How does a binder hold a patch where greasy side chains, charges and exposed backbone lie side by side? The bacterial ribonuclease P protein component poses this problem along its helices and neighbouring loops, and our binder is a nanobody. All structures and outcomes here are computed predictions about the interface, not measurements.

Target: MAGTGRFTKSDKLLSRAQFDAVFARKQSVGDRRLTLFFAPNQAGQPRLGLVVSTAFGNAVKRNLFKRRLREIFRRHRALLGAVDVIAMPARHGEARSAGHAELEQSWLALCVKASARGSN

Starting nanobody: QVQLQESGGGLVQPGGSLRLSCIASGRTSSIKLMGWFRQVPGKERTFVSGILWSDGSTYYVNSVKGRFTISRDRAKNTVYLQMNSLKPEDTAVYYCAAKGRNPFSVYWGQGTQVTVSS

Backbone model:
């Protein structure tokens, strides 16, 4: 049981090929703040990729968004199985003004929405 | 496999209150999150409120904060949604949802109609 709450290499999508594989699945859900892409993986655990363009904001704002999403992912890991998730700020919405609580609300709602598409 | 049964919907005047209930049965040990979504005809279901089964942390969409309260009775595998200060825009079919660990393990109830009109 290495360090509680840490976000390590095994929690990340690291290569372009891993990102491309998720995008190729063409499964996404979104709201006004967040867009999530999902694909089953062979790693046996959930993994997170983050895509935040320079259009979102400066480095401070982009890093804050990434840090918040990593924290949210760690906290709610138990809701996910062997799946890769790419998280992005929503294109035409409130992503830039969203705080931690709003992003967490979006994460939870979108994880349920993504599950419905797979199980319905 | 989990079965969900909602109850408590109805017709109420603006400013009124309703209490929704959702009882889970079956393999309930797999549940990690329970919550409520709502749907207006012609639109997708949208998140209203959720509660984490492990620690009881609660989550709300902004439009209902301060008016709606989600709670649970773990012994009865039941979640509740207390809806106060109801507005016409709260009119929808309310669905209970239960999510397990797998991204493809979600269960829905049949829905219960809430109508807020004068």
């Amino acid at each position: 049981m290495a360090g509680t709450g840490r976000f390590t290499k095994s929690d990340k999508l690291l290569s372009r090929a891993q990102f491309d594989a998720v995008f190729a699945r063409k499964q996404s859900v979104g709201d006004r703040r967040l867009t999530l892409f999902f694909a089953p993986n062979q790693a046996g655990q959930p993994r997170l990729g983050l895509v935040v363009s320079t259009a979102f904001g400066n480095a401070v704002k982009r890093n804050l968004f990434k840090r918040r999403l990593r924290e949210i992912f760690r906290r709610h890991r138990a809701l996910l199985g062997a799946v890769d998730v790419i998280a992005m700020p929503a294109r035409h919405g409130e992503a830039r003004s969203a705080g931690h609580a709003e992003l967490e609300q979006s994460w939870l709602a979108l994880c349920v929405k993504a599950s419905a598409r797979g199980s319905n | 496999q989990v079965q969900l049964q909602e109850s408590g919907g109805g017709l109420v005047q603006p400013g009124g209150s309703l209490r929704l209930s959702c009882i889970a049965s079956g393999r309930t040990s797999s549940i990690k999150l329970m919550g409520w979504f709502r749907q207006v005809p012609g639109k997708e279901r949208t998140f209203v409120s959720g509660i984490l089964w492990s620690d009881g942390s609660t989550y709300y969409v902004n439009s209902v904060k301060g008016r709606f309260t989600i709670s649970r009775d773990r012994a009865k595998n039941t979640v509740y949604l207390q809806m106060n200060s109801l507005k016409p825009e709260d009119t929808a079919v309310y669905y209970c949802a239960a999510k397990g660990r797998n991204p493809f393990s979600v269960y829905w109830g049949q829905g219960t109609q809430v109508t807020v009109s004068s």

Numbering is sequential along each chain rather than by an antibody scheme. Replacements are always in the binder, and each candidate is compared with its parent, the best design so far.

Problem: Binder L52 in CDR2 packs on target H76 and L79. In CDR3, G100 grazes target L79 and F104 rests on target G118. Do L52E, G100R and F104M undermine the parent's predicted binding?

Solution: Yes, severely, and no reliable pose emerges. New charges near the target's leucine may be costly, but the three effects cannot be separated.

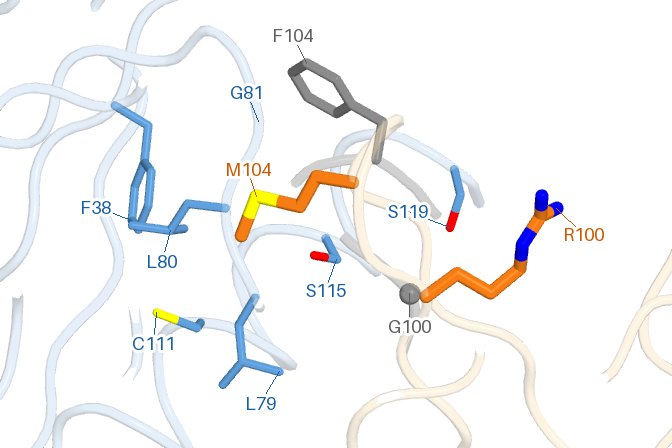
F104M and G100R overlaid on the parent's pose near target F38, L79 and S115, with old side chains gray, new ones orange and target residues blue. These views use one predicted model apiece and draw its polar contacts as dashes; some don't hold up in repeat predictions, and the text doesn't count them.

Problem: Binder D55 in CDR2 forms a salt bridge with target R75. Is the D55E candidate predicted to be a poorer binder?

Solution: Yes, a poorer one, with an uncertain pose. The charge is unchanged, so the extra methylene probably matters, perhaps by misplacing the carboxylate.

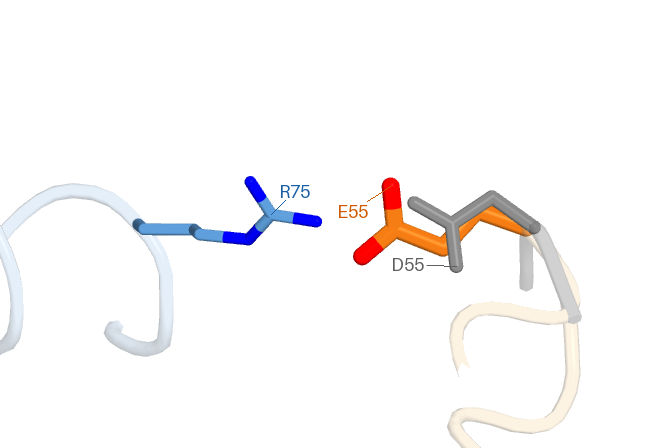
D55E beside target R75.

Problem: In CDR3, K99 hydrogen-bonds to target S115 and the L79 backbone while packing on L79, C111 and V112. Binder G100 grazes target L79, and P103 packs on target V83 and bonds to S115. Do K99R, G100L and P103R compromise predicted recognition?

Solution: Yes, badly, and the binder cannot be placed with confidence. Added bulk and the lost proline may distort the loop.

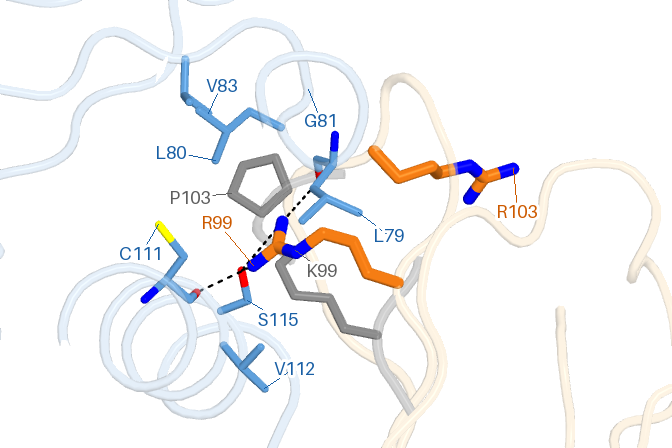
K99R and P103R near target L79, V83 and V112.

Problem: Binder R101 pairs its backbone with target L80 and G81, S105 brushes target S115, and V106 packs on target S115 and A116. Consider R101N, S105N and V106D. Do they raise, lower or preserve predicted binding?

Solution: They lower it sharply, leaving no dependable pose. Burying an aspartate where valine sat is one possible cost.

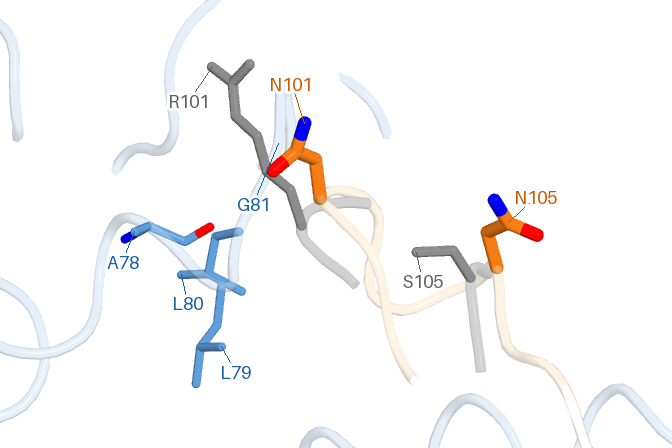
R101N and S105N near target L79, L80 and G81.

Problem: Binder R101 bonds to the target's L80 and G81 backbone, F104 lies on target G118, and S105 skims target S115. Do R101W, F104S and S105T undermine the modelled interface?

Solution: Yes, greatly. The binder's placement becomes uncertain, so no contacts can tell us which replacement is responsible.

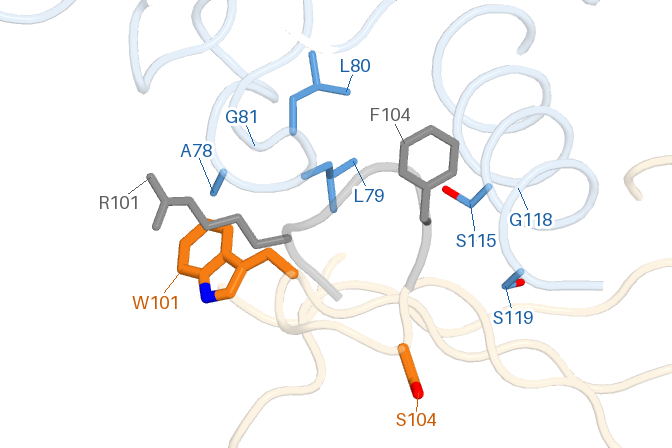
R101W and F104S overlaid on the parent's pose near target L80, G81 and G118.

Problem: Binder L33 in CDR1 packs on target L79, K99 reaches target L79, C111, V112 and S115, and V106 touches target S115 and A116. Is a candidate with L33V, K99R and V106A a poorer binder in prediction?

Solution: Yes, far poorer, with no trustworthy pose. K99R appears in a second losing combination, which casts suspicion on it without isolating it.

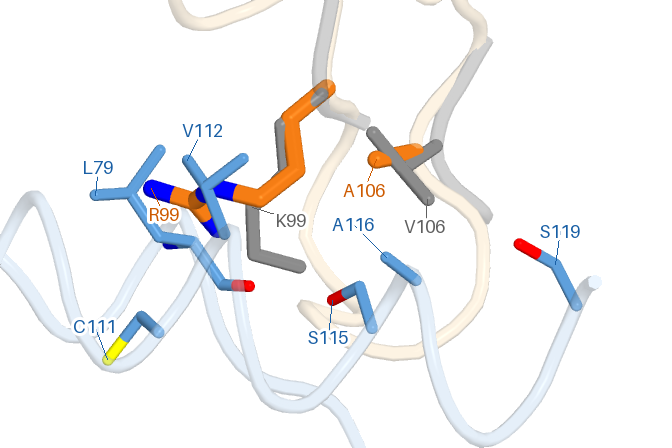
K99R and V106A overlaid on the parent's pose near target L79, V112 and A116.

Problem: Binder V106 in CDR3 packs on target S115 and A116. Does V106S alone compromise predicted recognition?

Solution: No, recognition improves greatly, and this candidate becomes the parent. The serine still touches target S115 and hydrogen-bonds to the target's V112 backbone. The framework engages further, F37 packing on target A109 and K113 and the R45 backbone bonding to target K113, although K99 loses its bond to target S115. A smaller side chain probably lets the helix settle closer, while the hydroxyl supplies a bond that valine cannot.

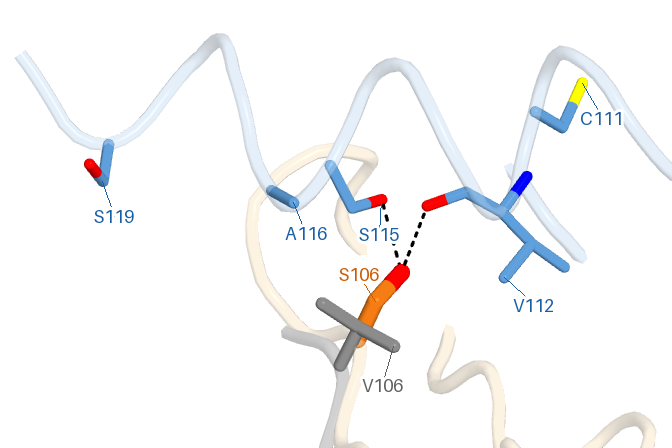
V106S beside target V112, S115 and A116.

Problem: Binder K99 bonds to the target's L79 backbone and packs on C111 and V112. Binder R101 pairs with target L80 and G81, and F104 touches target P40 and G118. Consider K99F, R101F and F104Y. Does predicted binding rise, fall or hold?

Solution: It falls steeply, and no convincing pose remains. Phenylalanine lacks lysine's hydrogen-bonding tip, and the added rings may crowd the loop.

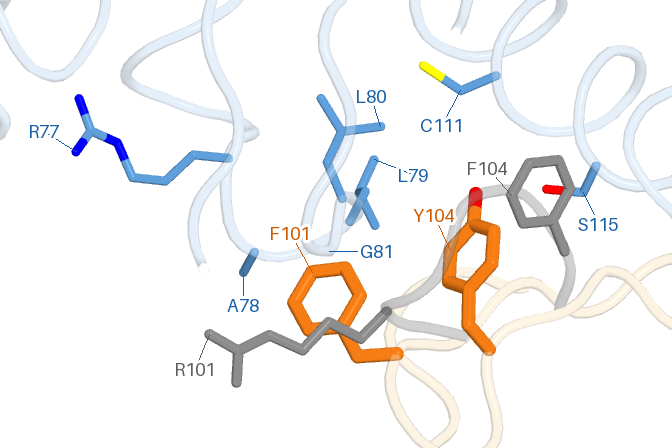
R101F and F104Y overlaid on the parent's pose near target L79, G81 and S115.

Problem: Binder L52 in CDR2 packs on target H76. Does L52R undermine what the parent is predicted to do well?

Solution: No, it keeps pace, and the parent stays. The arginine packs on target R75 and H76 and bonds to the R75 backbone, but brings two positive charges together. Gain and repulsion plausibly cancel.

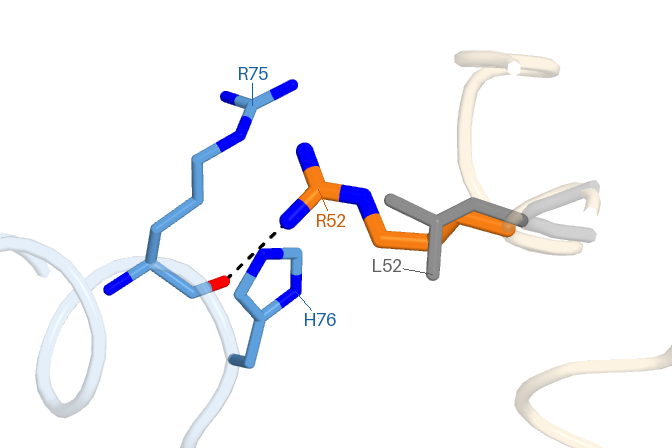
L52R beside target R75 and H76.

Problem: In CDR2, S57 bonds to target R75, while Y59 bonds to target R75 and E104 and packs on E104 and L108. Binder P103 contacts target V83 and S115. Do S57Y, Y59L and P103D make a poorer predicted binder?

Solution: Yes, a poorer one. Binder Y57 takes over bonding to target E104, but L59 keeps only target L108, and D103 merely skims target L79 to G81. Losing both hydrogen bonds to target R75 and the proline's packing may outweigh the new contacts.

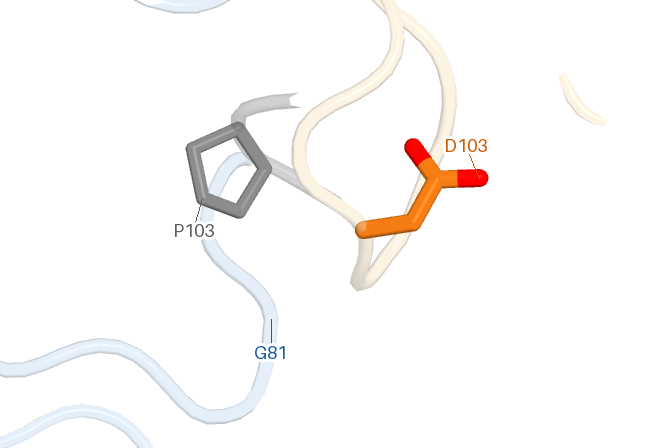
P103D near target G81, with the parent laid onto the new pose.

Problem: Binder Y59 contacts target R75, E104 and L108, R101 pairs with target L80 and G81, and F104 touches target P40 and G118. Do Y59L, R101H and F104W compromise modelled recognition?

Solution: Yes, severely. Binder H101 keeps the backbone pairing, and W104 spreads over target F38, P40, V83 and other residues. Yet L59 makes neither of tyrosine's hydrogen bonds, and binder R45 releases target K113. Broader packing apparently cannot repay those losses.

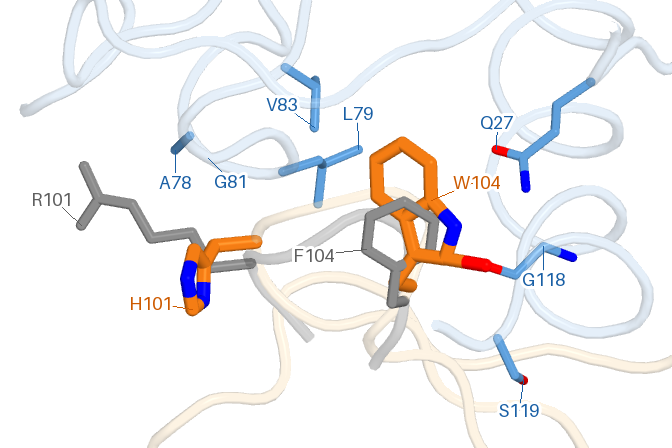
F104W and R101H near target L79, G81, V83 and G118.

Problem: Binder R101 pairs with target L80 and G81, F104 touches target P40 and G118, and S106 bonds to target V112 and packs on S115. Consider R101G, F104W and S106G. Do they raise, lower or preserve predicted binding?

Solution: They raise it, and all three pass into the new parent. Binder G101 keeps the backbone bond to target G81, and K99 gains packing on target L79 and S115, but W104 and G106 hardly touch the target. The contacts explain little; the glycines may let the loop relax.

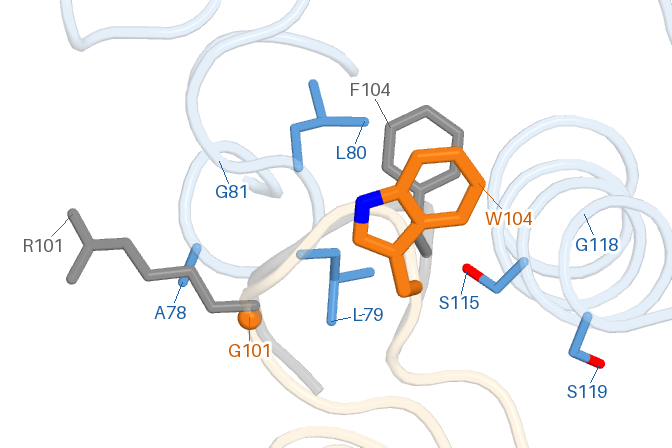
R101G and F104W near target L79, G81 and S115.

Problem: Binder G101 pairs its backbone with target G81. Does restoring arginine, G101R, undermine the parent's predicted binding?

Solution: Yes, it does. The backbone bond to target L80 returns, but binder K99 stops packing on target L79. Glycine therefore earns its place in this loop. Since both residues bond through their backbone, its advantage probably lies in flexibility or small size.

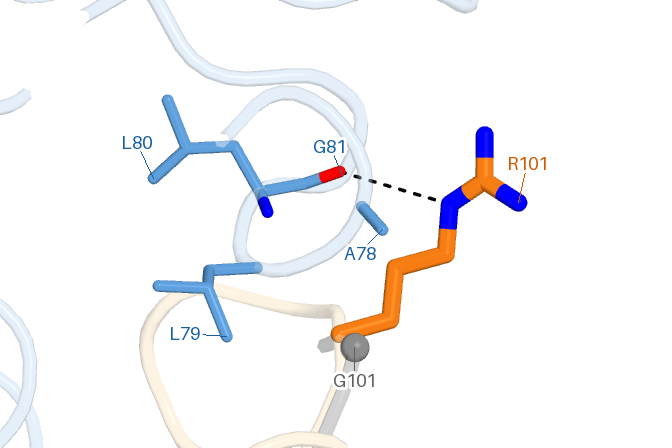
G101R beside target L79, L80 and G81.

Problem: In CDR3, N102 grazes target L79 and L80, W104 grazes target S115, and G106 grazes target V112 and S115. Is a candidate with N102R, W104F and G106S predicted to be a poorer binder?

Solution: No, it is a better binder and becomes the parent. Binder F104 packs on target F38, P40 and A114 to A116, and S106 regains the bond to the target's V112 backbone. Binder R102 makes only glancing contact, so the restored ring and hydroxyl are the likelier contributors, though none is tested alone here.

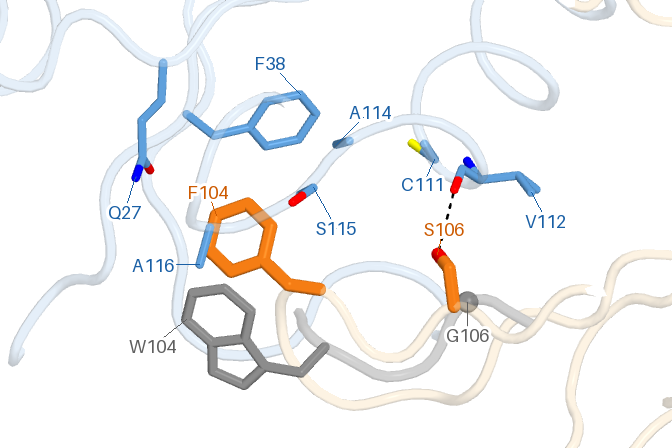
W104F and G106S near target F38, V112, A114 and S115.

Problem: Binder D55 forms the salt bridge to target R75, Y59 contacts target R75, E104 and L108, and G101 pairs with target G81. Do D55W, Y59H and G101I compromise predicted recognition?

Solution: Yes, drastically, with no credible pose. Removing the acid and the phenol while putting a branched side chain in glycine's place may disturb both CDR2 and CDR3.

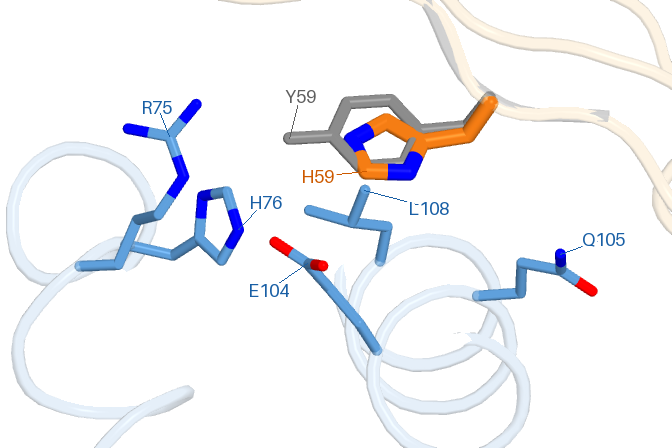
Y59H overlaid on the parent's pose near target R75, E104 and L108.

Problem: Binder P103 packs on target G81, A82 and V83, S105 has no lasting contact, and S106 bonds to target V112. Consider P103R, S105P and S106A. Does predicted binding rise, fall or hold?

Solution: It falls a long way. Binder R103 and P105 scarcely meet the target, and A106 touches target S115 but has no hydroxyl to offer. The backbone bonds from binder G101 to target G81 and binder R45 to target K113 also vanish, suggesting a shifted loop.

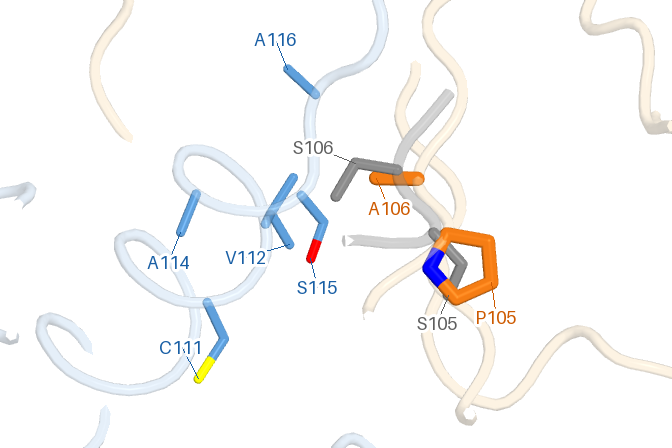
S106A and S105P near target V112, A114 and S115.

Problem: Binder D55 pairs with target R75, Y59 bonds to target R75 and E104, and P103 packs on target G81 to V83. Do D55H, Y59F and P103G undermine the modelled interface?

Solution: Yes, they do. Binder F59 still packs on target E104 and L108 but makes no hydrogen bonds, H55 finds no stable partner, and G103 only brushes the target. Binder S57 also releases target R75, so the unravelled polar network is a likely cause.

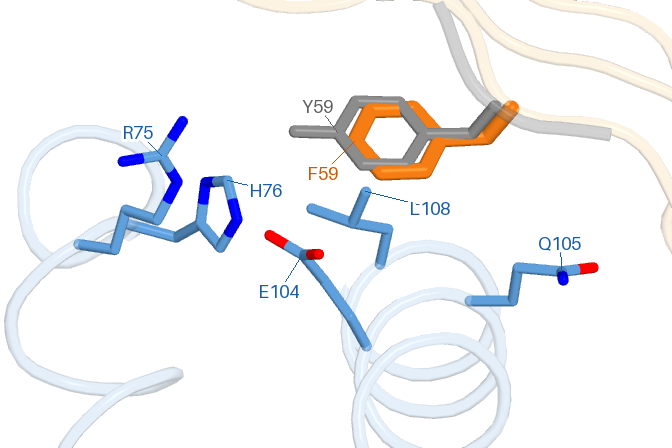
Y59F near target R75, E104 and L108.

Problem: Binder L33 packs on target L79 and L108, L52 on target H76, and F104 on target F38, P40 and A114 to A116. Do L33N, L52V and F104Y give a poorer predicted binder?

Solution: Yes, much poorer, and the pose is unresolved. Asparagine against the target's leucines is a plausible liability, though the other replacements may contribute.

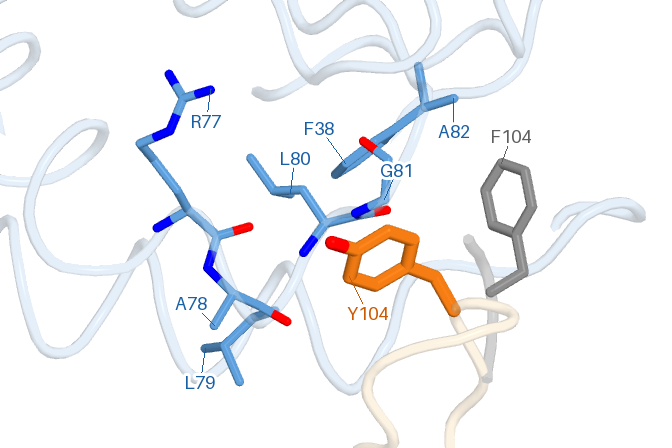
F104Y overlaid on the parent's pose near target F38, L80 and G81.

Problem: Binder Y59 bonds to target R75 and E104 and packs on E104 and L108. Does Y59I alone compromise predicted recognition?

Solution: Yes, recognition is compromised. Isoleucine keeps only target L108, and binder D55 loses its salt bridge to target R75. The tyrosine probably helps position that arginine as well as covering the helix.

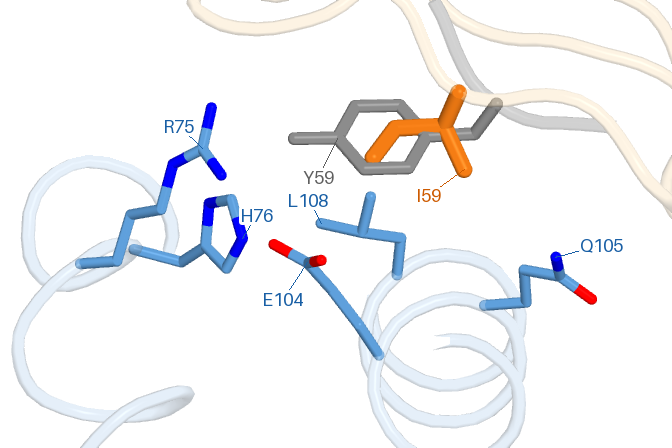
Y59I near target R75, E104 and L108.

The best design overall carries R101G, N102R and V106S. It is predicted to bind far better than the starting nanobody, with a confidently modelled interface.

Final nanobody: QVQLQESGGGLVQPGGSLRLSCIASGRTSSIKLMGWFRQVPGKERTFVSGILWSDGSTYYVNSVKGRFTISRDRAKNTVYLQMNSLKPEDTAVYYCAAKGGRPFSSYWGQGTQVTVSS

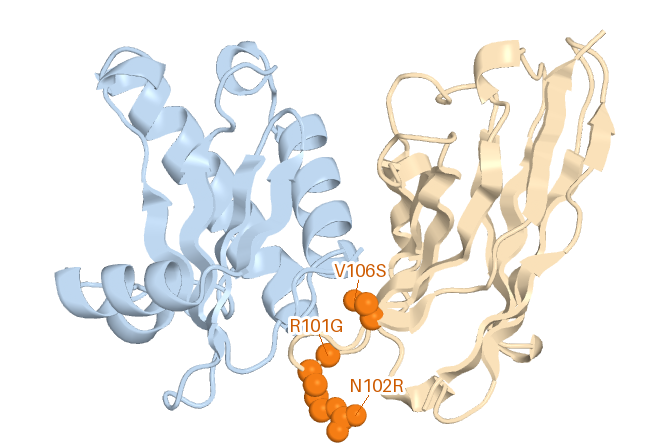
The final complex, with the target pale blue, the binder pale orange and side chains that differ from the start as orange spheres.

What, then, does this target want? Around target R75 and E104, the predictions favor a short acid at binder position 55, serine at 57 and tyrosine at 59. Target L79, L108 and V112 are met by binder L33, K99 and the framework rings F37 and W108, while binder E44 pairs with target K113, although these residues are never varied alone. In CDR3, the predictions favor glycine at 101 and a small residue at 106, with serine able to bond to the target's V112 backbone. Proline at 103 and phenylalanine at 104 supply packing, though that evidence comes from combined replacements, and the value of arginine at 102 remains uncertain.

The predictions disfavor lengthening the acid at 55, trading the tyrosine at 59 for an aliphatic side chain, and returning to arginine at 101 or valine at 106. Arginine at 52 brings no net gain, and every candidate that replaces K99 or P103 fares worse.